Candidate notes: an antibody Fv against a bacterial sulfur carrier protein

The target was the molybdopterin synthase sulfur carrier subunit from a Bacteria candidate phyla organism, a small protein that supplies sulfur for making the molybdenum cofactor. The sequence used may be one domain of it.

Target sequence: MNVNVYIPTPFRRATNNKDVVSLDAPDVRGLLDGLEARFEGLRGLVRNEQGEVHHHVNIYVNSEAIESLAGLATSLKDGDEVSIIPALAGGGPALAGGGTPSTRN

Starting binder, heavy chain (HC) then light chain (LC): VH: EVQLQQSGPELVRPGASMKISCKASGYRFINYYLNWVKQSHGKNLEWIGLILPIASQTSYNQKFKGKATLTVDKSSSTAYMELLSLTSEDSAVYYCARSDGYPGYFAGIDYWGQGTTLTVSS VL: QAVVTQESALTTSPGETVTLTCRSSTGAVPDEESLNWVQEKPDHLFTGLIGGASERAPGVPARFSGSLIGDKAALTITGAQTEDEAIYFCALGYDSQTVFGGGTKLTVL

Predicted structure:
Amino acid sequence: MNVNVYIPTPFRRATNNKDVVSLDAPDVRGLLDGLEARFEGLRGLVRNEQGEVHHHVNIYVNSEAIESLAGLATSLKDGDEVSIIPALAGGGPALAGGGTPSTRN
Amino acid sequence: EVQLQQSGPELVRPGASMKISCKASGYRFINYYLNWVKQSHGKNLEWIGLILPIASQTSYNQKFKGKATLTVDKSSSTAYMELLSLTSEDSAVYYCARSDGYPGYFAGIDYWGQGTTLTVSS
Amino acid sequence: QAVVTQESALTTSPGETVTLTCRSSTGAVPDEESLNWVQEKPDHLFTGLIGGASERAPGVPARFSGSLIGDKAALTITGAQTEDEAIYFCALGYDSQTVFGGGTKLTVL
């Protein structure tokens, strides 16, 4: 399934300054695997070493948070729009705590 | 090109409410935060809050809770700020401004609207 | 709530290097990702200059750079030009809040 992935500005150094990346994946997990394979600099930015999405990162499929869908197992269709967006601390249903993610680089 | 077009100047009476619009173009509206900023007497800037359109998530400066309400209309790529119970202290220029993250994590405030002058006349 | 402090005014000359600073009342500025620099020119013309990770906004000349110097944020203009005469605001992020400094009026004679 060919999908478009929006890359937030803080991560664009790892994607050669691309704000949208297109790739084929059957689900969100496969999408993240493909992104990290294509752009090694993304490793550790979206997911931890256990493959879990960081608390400070939200993923949306067609404007719906994956927590409202099947999480990383959420199926993708051709033309789906996937957005990777830094979490908003202190508000919203999908928020992780607003730790110090910038210090990890 | 990225543009943020705000609604025009307003003259309102004390106690009224009013809504300022900010129409975005030249980028994917739902993927960026929109901040609202108050400038008093042509100098001091105060951050009012922000909204993330994809989730309609908001964060407010404590000072403006109960004063300002932030909303979006995704279909028109337009953000709104409603100001309640207006007083002369609300007379200011108000801006919308785009950012790609929240404060304290990769926030870059890059494009600004032209400003909306609000005059609350007694 | 944090207070963000900037020089009220600075004067420089064309071709000179000038550094504007931004200090938090809460101590050291956390990191480059939590700071922004914004330029205000006459008639309320606001432009973002420097964002998270000291990235220049699109179209911002290379003479503008952001950094941390000790416990403060810094905006450096290397080779100031007359069109750089403006008010410069820093903004610092704290717990999903943004706090603006009082602004520095830069005069270029």

Residues are numbered sequentially along each chain, not by an antibody scheme. The structures were computed models, and every change in binding reported here is likewise a prediction, not a measurement.

In the starting model, the heavy chain did most of the work. HC Arg28 formed a salt bridge with target Glu81, while HC Asn31 and HC Tyr32 lay against target Tyr6. HC Leu50, Leu52 and Ile54 covered a greasy strip running through target Tyr60, Ile85 and Leu88. The third heavy-chain loop (CDR-H3) reached target Thr9, Pro10 and the stretch from Pro86 to Leu88. The light chain touched only target Ala89, through LC Ser96. This binder was the first reference.

Interface score for HC Gln57→Glu + HC Tyr102→His against the target: likely equal to that of the reference, which stayed in place. Residue 57, in CDR-H2, rested on target Leu88 before and after. In CDR-H3, Tyr102 had covered target Pro86, Ala87 and Leu88, whereas His102 kept only Leu88. The smaller ring probably covered less surface, but any cost did not show in the prediction.

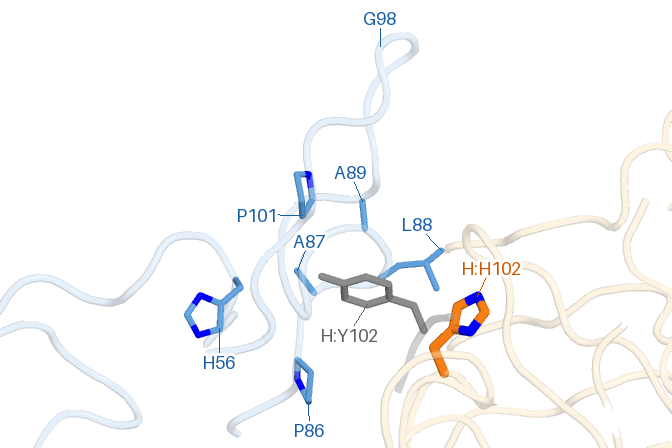
HC Tyr102→His near target Pro86, Ala87 and Leu88, with the old side chain gray, the new one orange and the target blue. Only one of the repeated predictions is pictured each time, with dashes for its possible hydrogen bonds; the description keeps to bonds found in a majority of the models.

After HC Asn31→Gln + HC Ser56→Gly + HC Gln57→Glu, the binder was predicted to hold on to the target more tightly than the reference did, and this candidate became the reference. Asn31, in CDR-H1, had sat against target Tyr6 and hydrogen-bonded to Ser83. Gln31 instead bonded to the backbone of target Ile84 and lay against Ile85, perhaps helped by its longer side chain. HC Arg28 also came to rest on target Tyr6. Position 56 had no steady contact in either form, and Glu57 stayed on Leu88. The gain belongs to the set, since nothing separated the three.

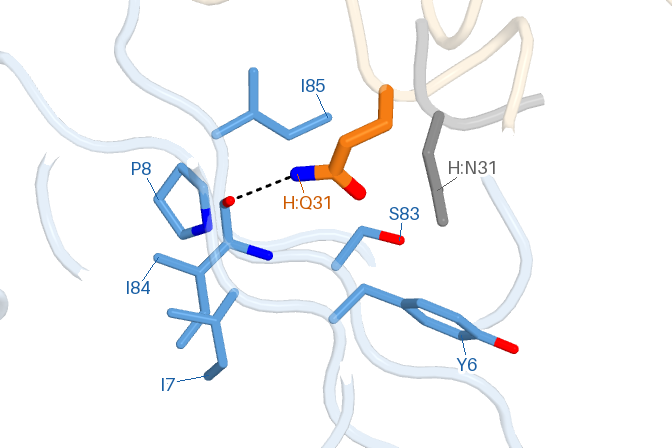
HC Asn31→Gln beside target Tyr6, Ser83, Ile84 and Ile85.

The binder was changed by HC Leu52→Tyr + HC Tyr102→Met + LC Asp95→His. What followed for predicted binding was severe impairment, and the reference was kept. Leu52 had lain on target Ile85, Tyr102 now only grazed Pro101, and LC Asp95 had no steady contact. The new model was too uncertain to say where any of the three new side chains went. The bulkier, more polar Tyr52 may have suited the greasy patch poorly, but the contacts cannot settle it.

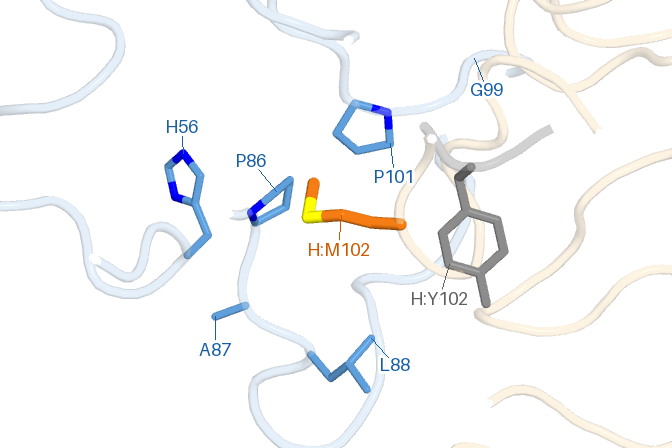
HC Tyr102→Met near target Pro86, Leu88 and Pro101.

Interface score for LC Asp95→Thr against the target: likely equal to that of the reference, which was retained. Asp95, in CDR-L3, had no steady partner, and Thr95 made only slight contact with target Pro93. So small a contact probably had little to add.

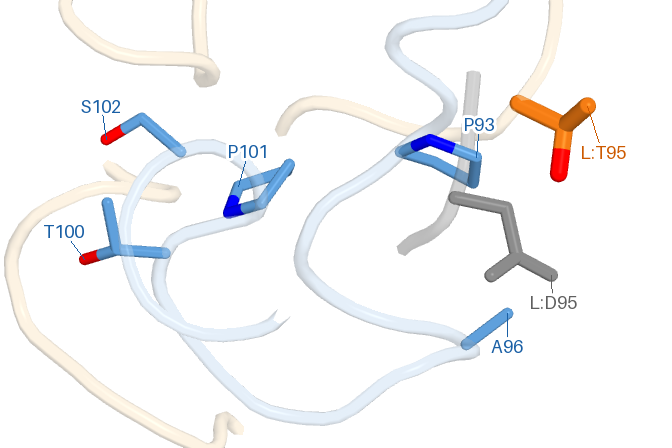
LC Asp95→Thr near target Pro93, Ala96 and Pro101.

After HC Ser99→Met + HC Tyr102→His, the binder was predicted to hold on to the target more tightly than the reference did, and the pair was carried forward. Ser99 had touched nothing steadily; Met99 lay on target Leu88, a natural match of greasy side chains. Residue 102 went from grazing Pro101 to resting on Pro10. New hydrogen bonds joined HC Tyr32 to target Thr9, HC Glu57 to Tyr60 and HC Lys74 to Ser63, while Gln31 lost its bond to the Ile84 backbone. The two substitutions cannot be credited separately.

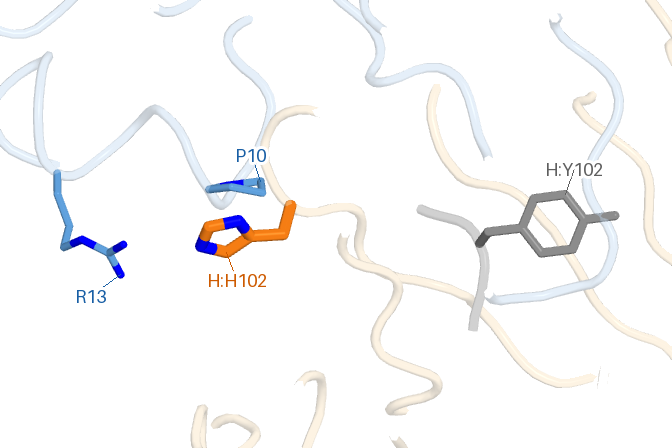
HC Tyr102→His near target Pro10 and Arg13, with the old binder laid onto the new pose.

The binder was changed by HC Arg28→Phe. What followed for predicted binding was severe impairment, so the reference stood. Arg28 had rested on target Tyr6, paired with Glu81 and hydrogen-bonded to Ser83. Phe28 kept Tyr6 and added Asp19 and Val20, but an uncharged ring cannot replace a salt bridge, which probably explains much of the loss. HC Leu52 also left Ile85, and Glu57 lost its bond to Tyr60.

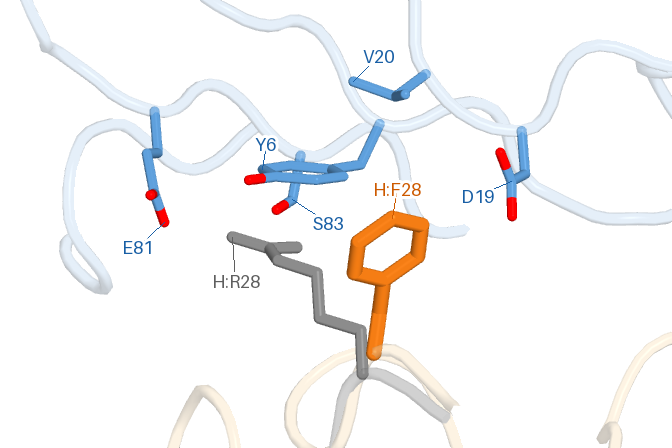
HC Arg28→Phe among target Tyr6, Asp19, Val20, Glu81 and Ser83.

Interface score for LC Asp31→Leu against the target: likely equal to that of the reference, which was unchanged. Asp31, in CDR-L1, had brushed target Gly98, while Leu31 settled on Leu95. The new greasy contact was sensible chemistry, yet it brought no predicted benefit, and the contacts do not say why.

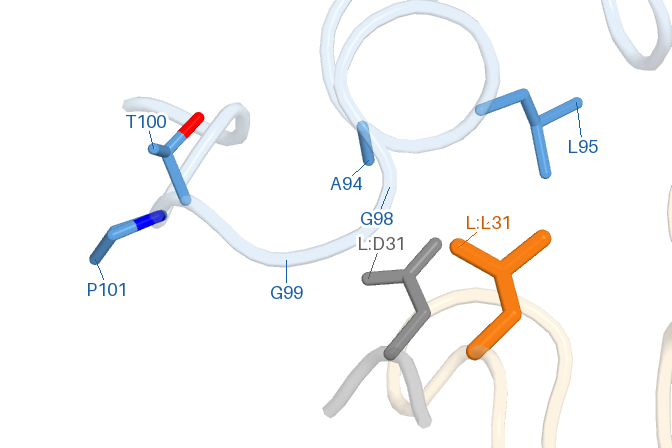
LC Asp31→Leu near target Leu95 and Gly98.

After HC Arg28→Met + HC Leu50→Phe + HC Ala107→Val, the binder was predicted to hold on to the target far more loosely than the reference did, and the candidate was dropped. Met28 stayed on target Tyr6 but lost the partners Glu81 and Ser83. Residue 50 moved from Leu88 to Pro93 and Ala96, and Val107 only skimmed Ala94. HC Asp100 lost Thr9, and HC Tyr32 lost its bond to Arg12. Removing the charge at 28 probably hurt, though the other two changes may have contributed.

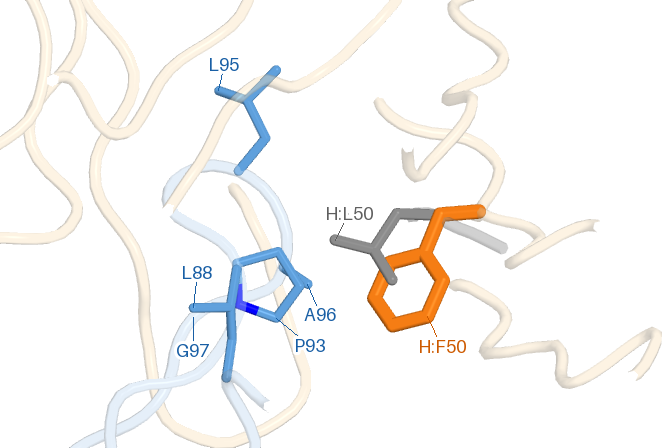
HC Leu50→Phe near target Leu88, Pro93 and Ala96.

The binder was changed by HC Arg28→Asn + HC Ala107→Pro + LC Tyr94→Asn. What followed for predicted binding was severe impairment, and the reference remained. Asn28 still hydrogen-bonded to target Glu81, but without a charge it could form no salt bridge, and the contacts with Tyr6 and Ser83 were gone. Positions 107 and 94 had no steady contact before or after. The binder also sat differently on the target, so the blame cannot be divided.

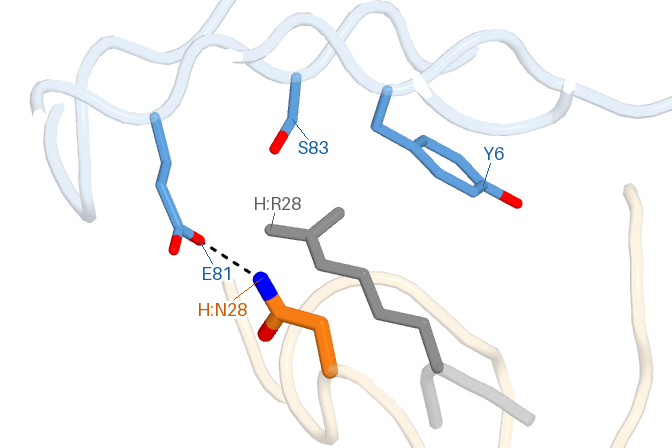
HC Arg28→Asn near target Tyr6, Glu81 and Ser83.

Interface score for HC Ser59→Asn against the target: likely equal to that of the reference, which was kept. Ser59, at the edge of CDR-H2, had no steady contact, and Asn59 just reached target Pro93 and Ala94. HC Tyr32 lost its bond to Thr9. A polar side chain probably gains little from such apolar neighbors.

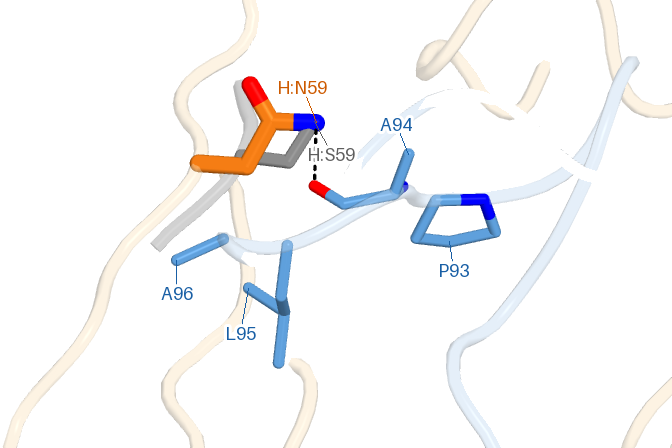
HC Ser59→Asn near target Pro93 and Ala94.

After HC Leu50→Glu + HC Tyr105→Lys + LC Thr98→Asn, the binder was predicted to hold on to the target far more loosely than the reference did, and nothing was carried over. Leu50 had covered target Leu88; Glu50 bonded instead to the backbone of Leu95. Residue 105 had no steady contact in either form, and Asn98 barely met Ala96. The bonds from HC Glu57 to Tyr60 and HC Asp100 to Thr9 disappeared, although Gln31 gained two to the target backbone. A charge in place of a greasy side chain at 50 is a plausible cause, but not an isolated one.

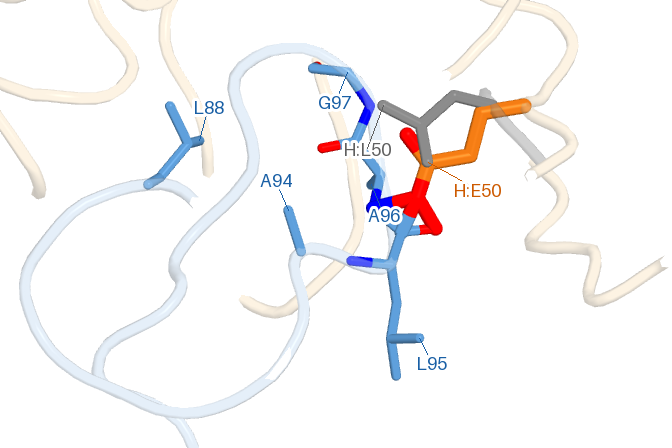
HC Leu50→Glu near target Leu88, Leu95 and Ala96.

The binder was changed by HC Tyr105→Gln + LC Asp31→Glu. What followed for predicted binding was no net effect, and the reference stayed. Position 105 had no steady contact either way. LC Glu31, one carbon longer than Asp, formed a salt bridge with target Arg104, yet the prediction did not improve. The contacts leave that unexplained.

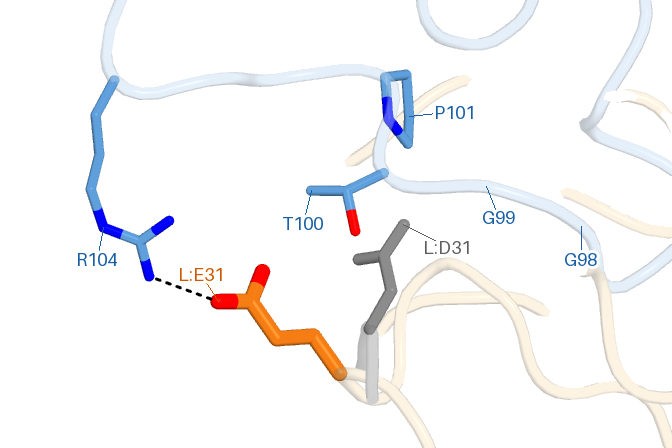
LC Asp31→Glu near target Gly98 and Arg104.

Interface score for HC Gly104→Leu against the target: likely equal to that of the reference, which held its place. Gly104, in CDR-H3, had only brushed target His56, and Leu104 rested on it fully. LC Glu33 also gained a salt bridge with Arg104. Neither addition moved the prediction, so this edge of the site may matter little.

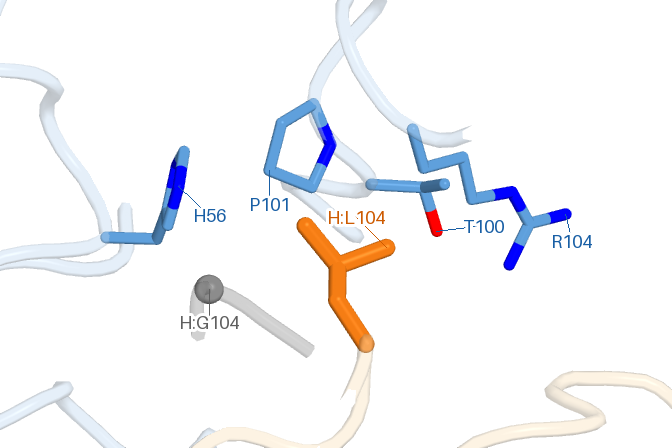
HC Gly104→Leu near target His56 and Arg104, with the old binder laid onto the new pose.

After HC Gly104→Tyr + LC Thr98→Arg, the binder was predicted to hold on to the target about as tightly as the reference did, which therefore remained. Tyr104 covered target His56, and LC Arg98 hydrogen-bonded to the backbone of Ala89, where Thr98 had made no steady contact. As with Leu104, extra contact here brought no predicted gain.

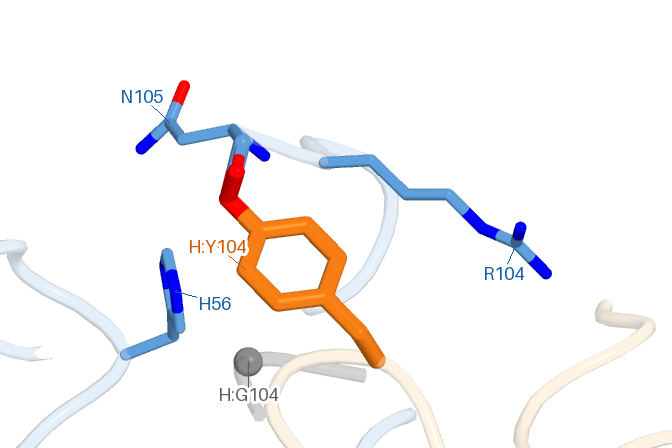
HC Gly104→Tyr near target His56 and Arg104, with the old binder laid onto the new pose.

The binder was changed by HC Tyr33→Thr + LC Asp95→His. What followed for predicted binding was impairment, and the reference was retained. Tyr33, in CDR-H1, had lain on target Leu88, which the much smaller Thr33 barely reached. LC residue 95 went from grazing Ala96 to grazing Gly91. Lost coverage of Leu88 is the likelier reason, but the two substitutions were not separated.

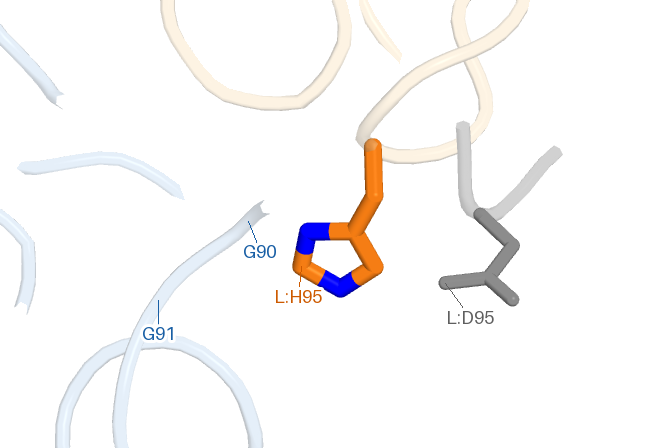
LC Asp95→His near target Gly90 and Gly91, with the old binder laid onto the new pose.

Interface score for HC Ala55→Gly + HC Tyr105→Phe against the target: likely better than that of the reference, and the pair was carried forward. Gly55 lightly touched target Tyr60 and Ser63, where Ala55 had touched Tyr60 alone. Phe105 made slight contact with Pro10, where Tyr105 had none that was steady. These differences are too small to explain the gain or to assign it to either substitution.

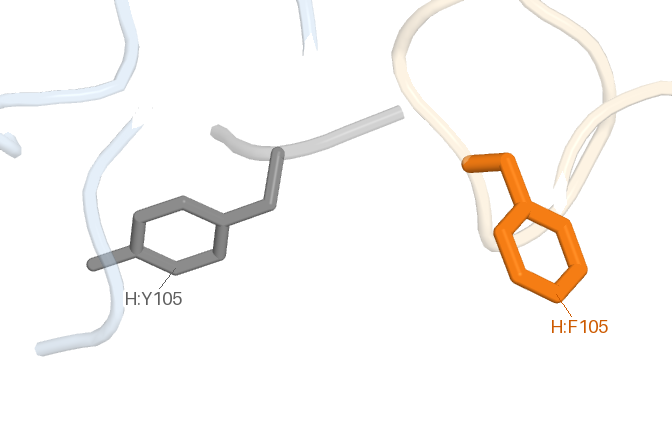
HC Tyr105→Phe, with the old binder laid onto the new pose and no target residue close enough to be drawn.

After HC Gly101→Ile, the binder was predicted to hold on to the target more tightly than the reference did, and it became the reference. Gly101, in CDR-H3, had only skimmed target Thr9 and Pro10. Ile101 lay on Pro86 and Leu88, and HC Pro103 came to rest on Pro10. HC Tyr32 lost its bond to Thr9. A greasy side chain where there had been none probably outweighed that loss.

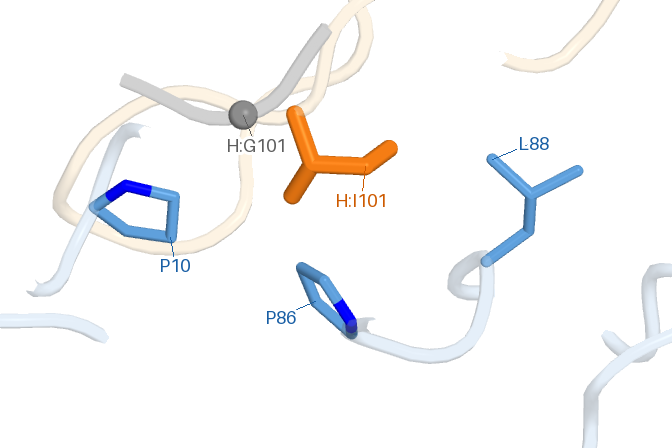
HC Gly101→Ile near target Pro10, Pro86 and Leu88.

The binder was changed by HC Gln31→Tyr + HC Ile101→Phe. What followed for predicted binding was impairment, and the reference was not replaced. Both new rings touched more of the target: Tyr31 added Tyr6 and Ser83 to Ile85, and Phe101 added Pro10 to Pro86 and Leu88. Meanwhile HC Arg28 swapped Glu81 for Asp19 and lost Ser83, and HC Ile54 moved from Ile85 to Ser63. The added bulk may have disturbed these neighbors, though either ring could be responsible.

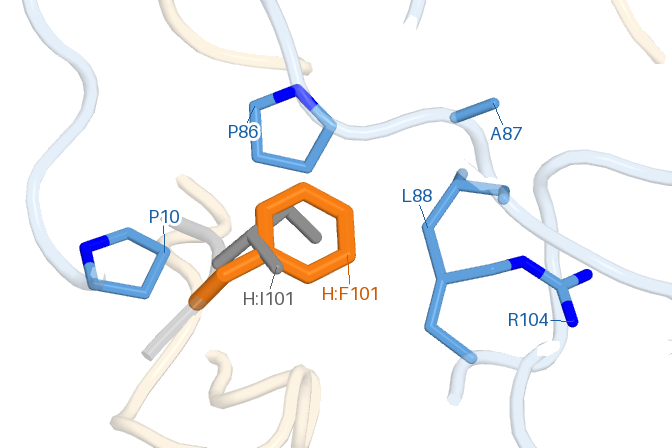
HC Ile101→Phe near target Pro10, Pro86 and Leu88.

The best candidate was therefore the one completed by HC Gly101→Ile, predicted to bind far better than the starting binder. It carried HC Asn31→Gln, Ala55→Gly, Ser56→Gly, Gln57→Glu, Ser99→Met, Gly101→Ile, Tyr102→His and Tyr105→Phe, with the light chain unchanged.

Final binder, heavy chain then light chain: VH: EVQLQQSGPELVRPGASMKISCKASGYRFIQYYLNWVKQSHGKNLEWIGLILPIGGETSYNQKFKGKATLTVDKSSSTAYMELLSLTSEDSAVYYCARMDIHPGFFAGIDYWGQGTTLTVSS VL: QAVVTQESALTTSPGETVTLTCRSSTGAVPDEESLNWVQEKPDHLFTGLIGGASERAPGVPARFSGSLIGDKAALTITGAQTEDEAIYFCALGYDSQTVFGGGTKLTVL

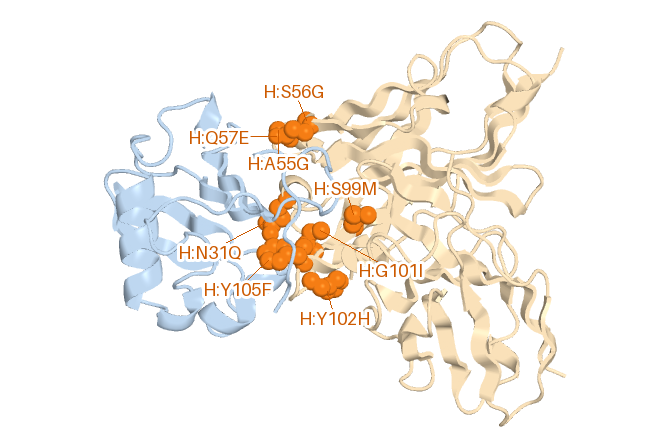
The whole final complex, with the target pale blue, the binder pale orange and the side chains that differ from the start shown as orange spheres.

What the predictions favor for this target is a heavy chain with one well-placed positive charge beside a broad greasy surface. Arginine at HC 28 is the clearest requirement: it meets target Glu81, Ser83 and Tyr6, and Phe alone, or Met or Asn in company, came with severe predicted losses. Target Ile85, Pro86 and Leu88 call for apolar cover. Ile at HC 101 earned its place alone, while Met99 helped only as part of a pair. Leu at HC 50 and 52 and Tyr at HC 33 look worth keeping, although their replacements were always tested alongside other changes. Gln31 and Phe105 also arrived in favorable combinations, so their own shares are unknown. HC Asp100, which bonds to target Thr9, was never varied.

More contact was not reliably better. Additions at HC 59 and 104 and at LC 31 left predicted binding level, even when they included a salt bridge to target Arg104. The predictions advise against removing the charge at HC 28, and more tentatively against placing a charge at HC 50 or large rings at HC 31 and 101 together.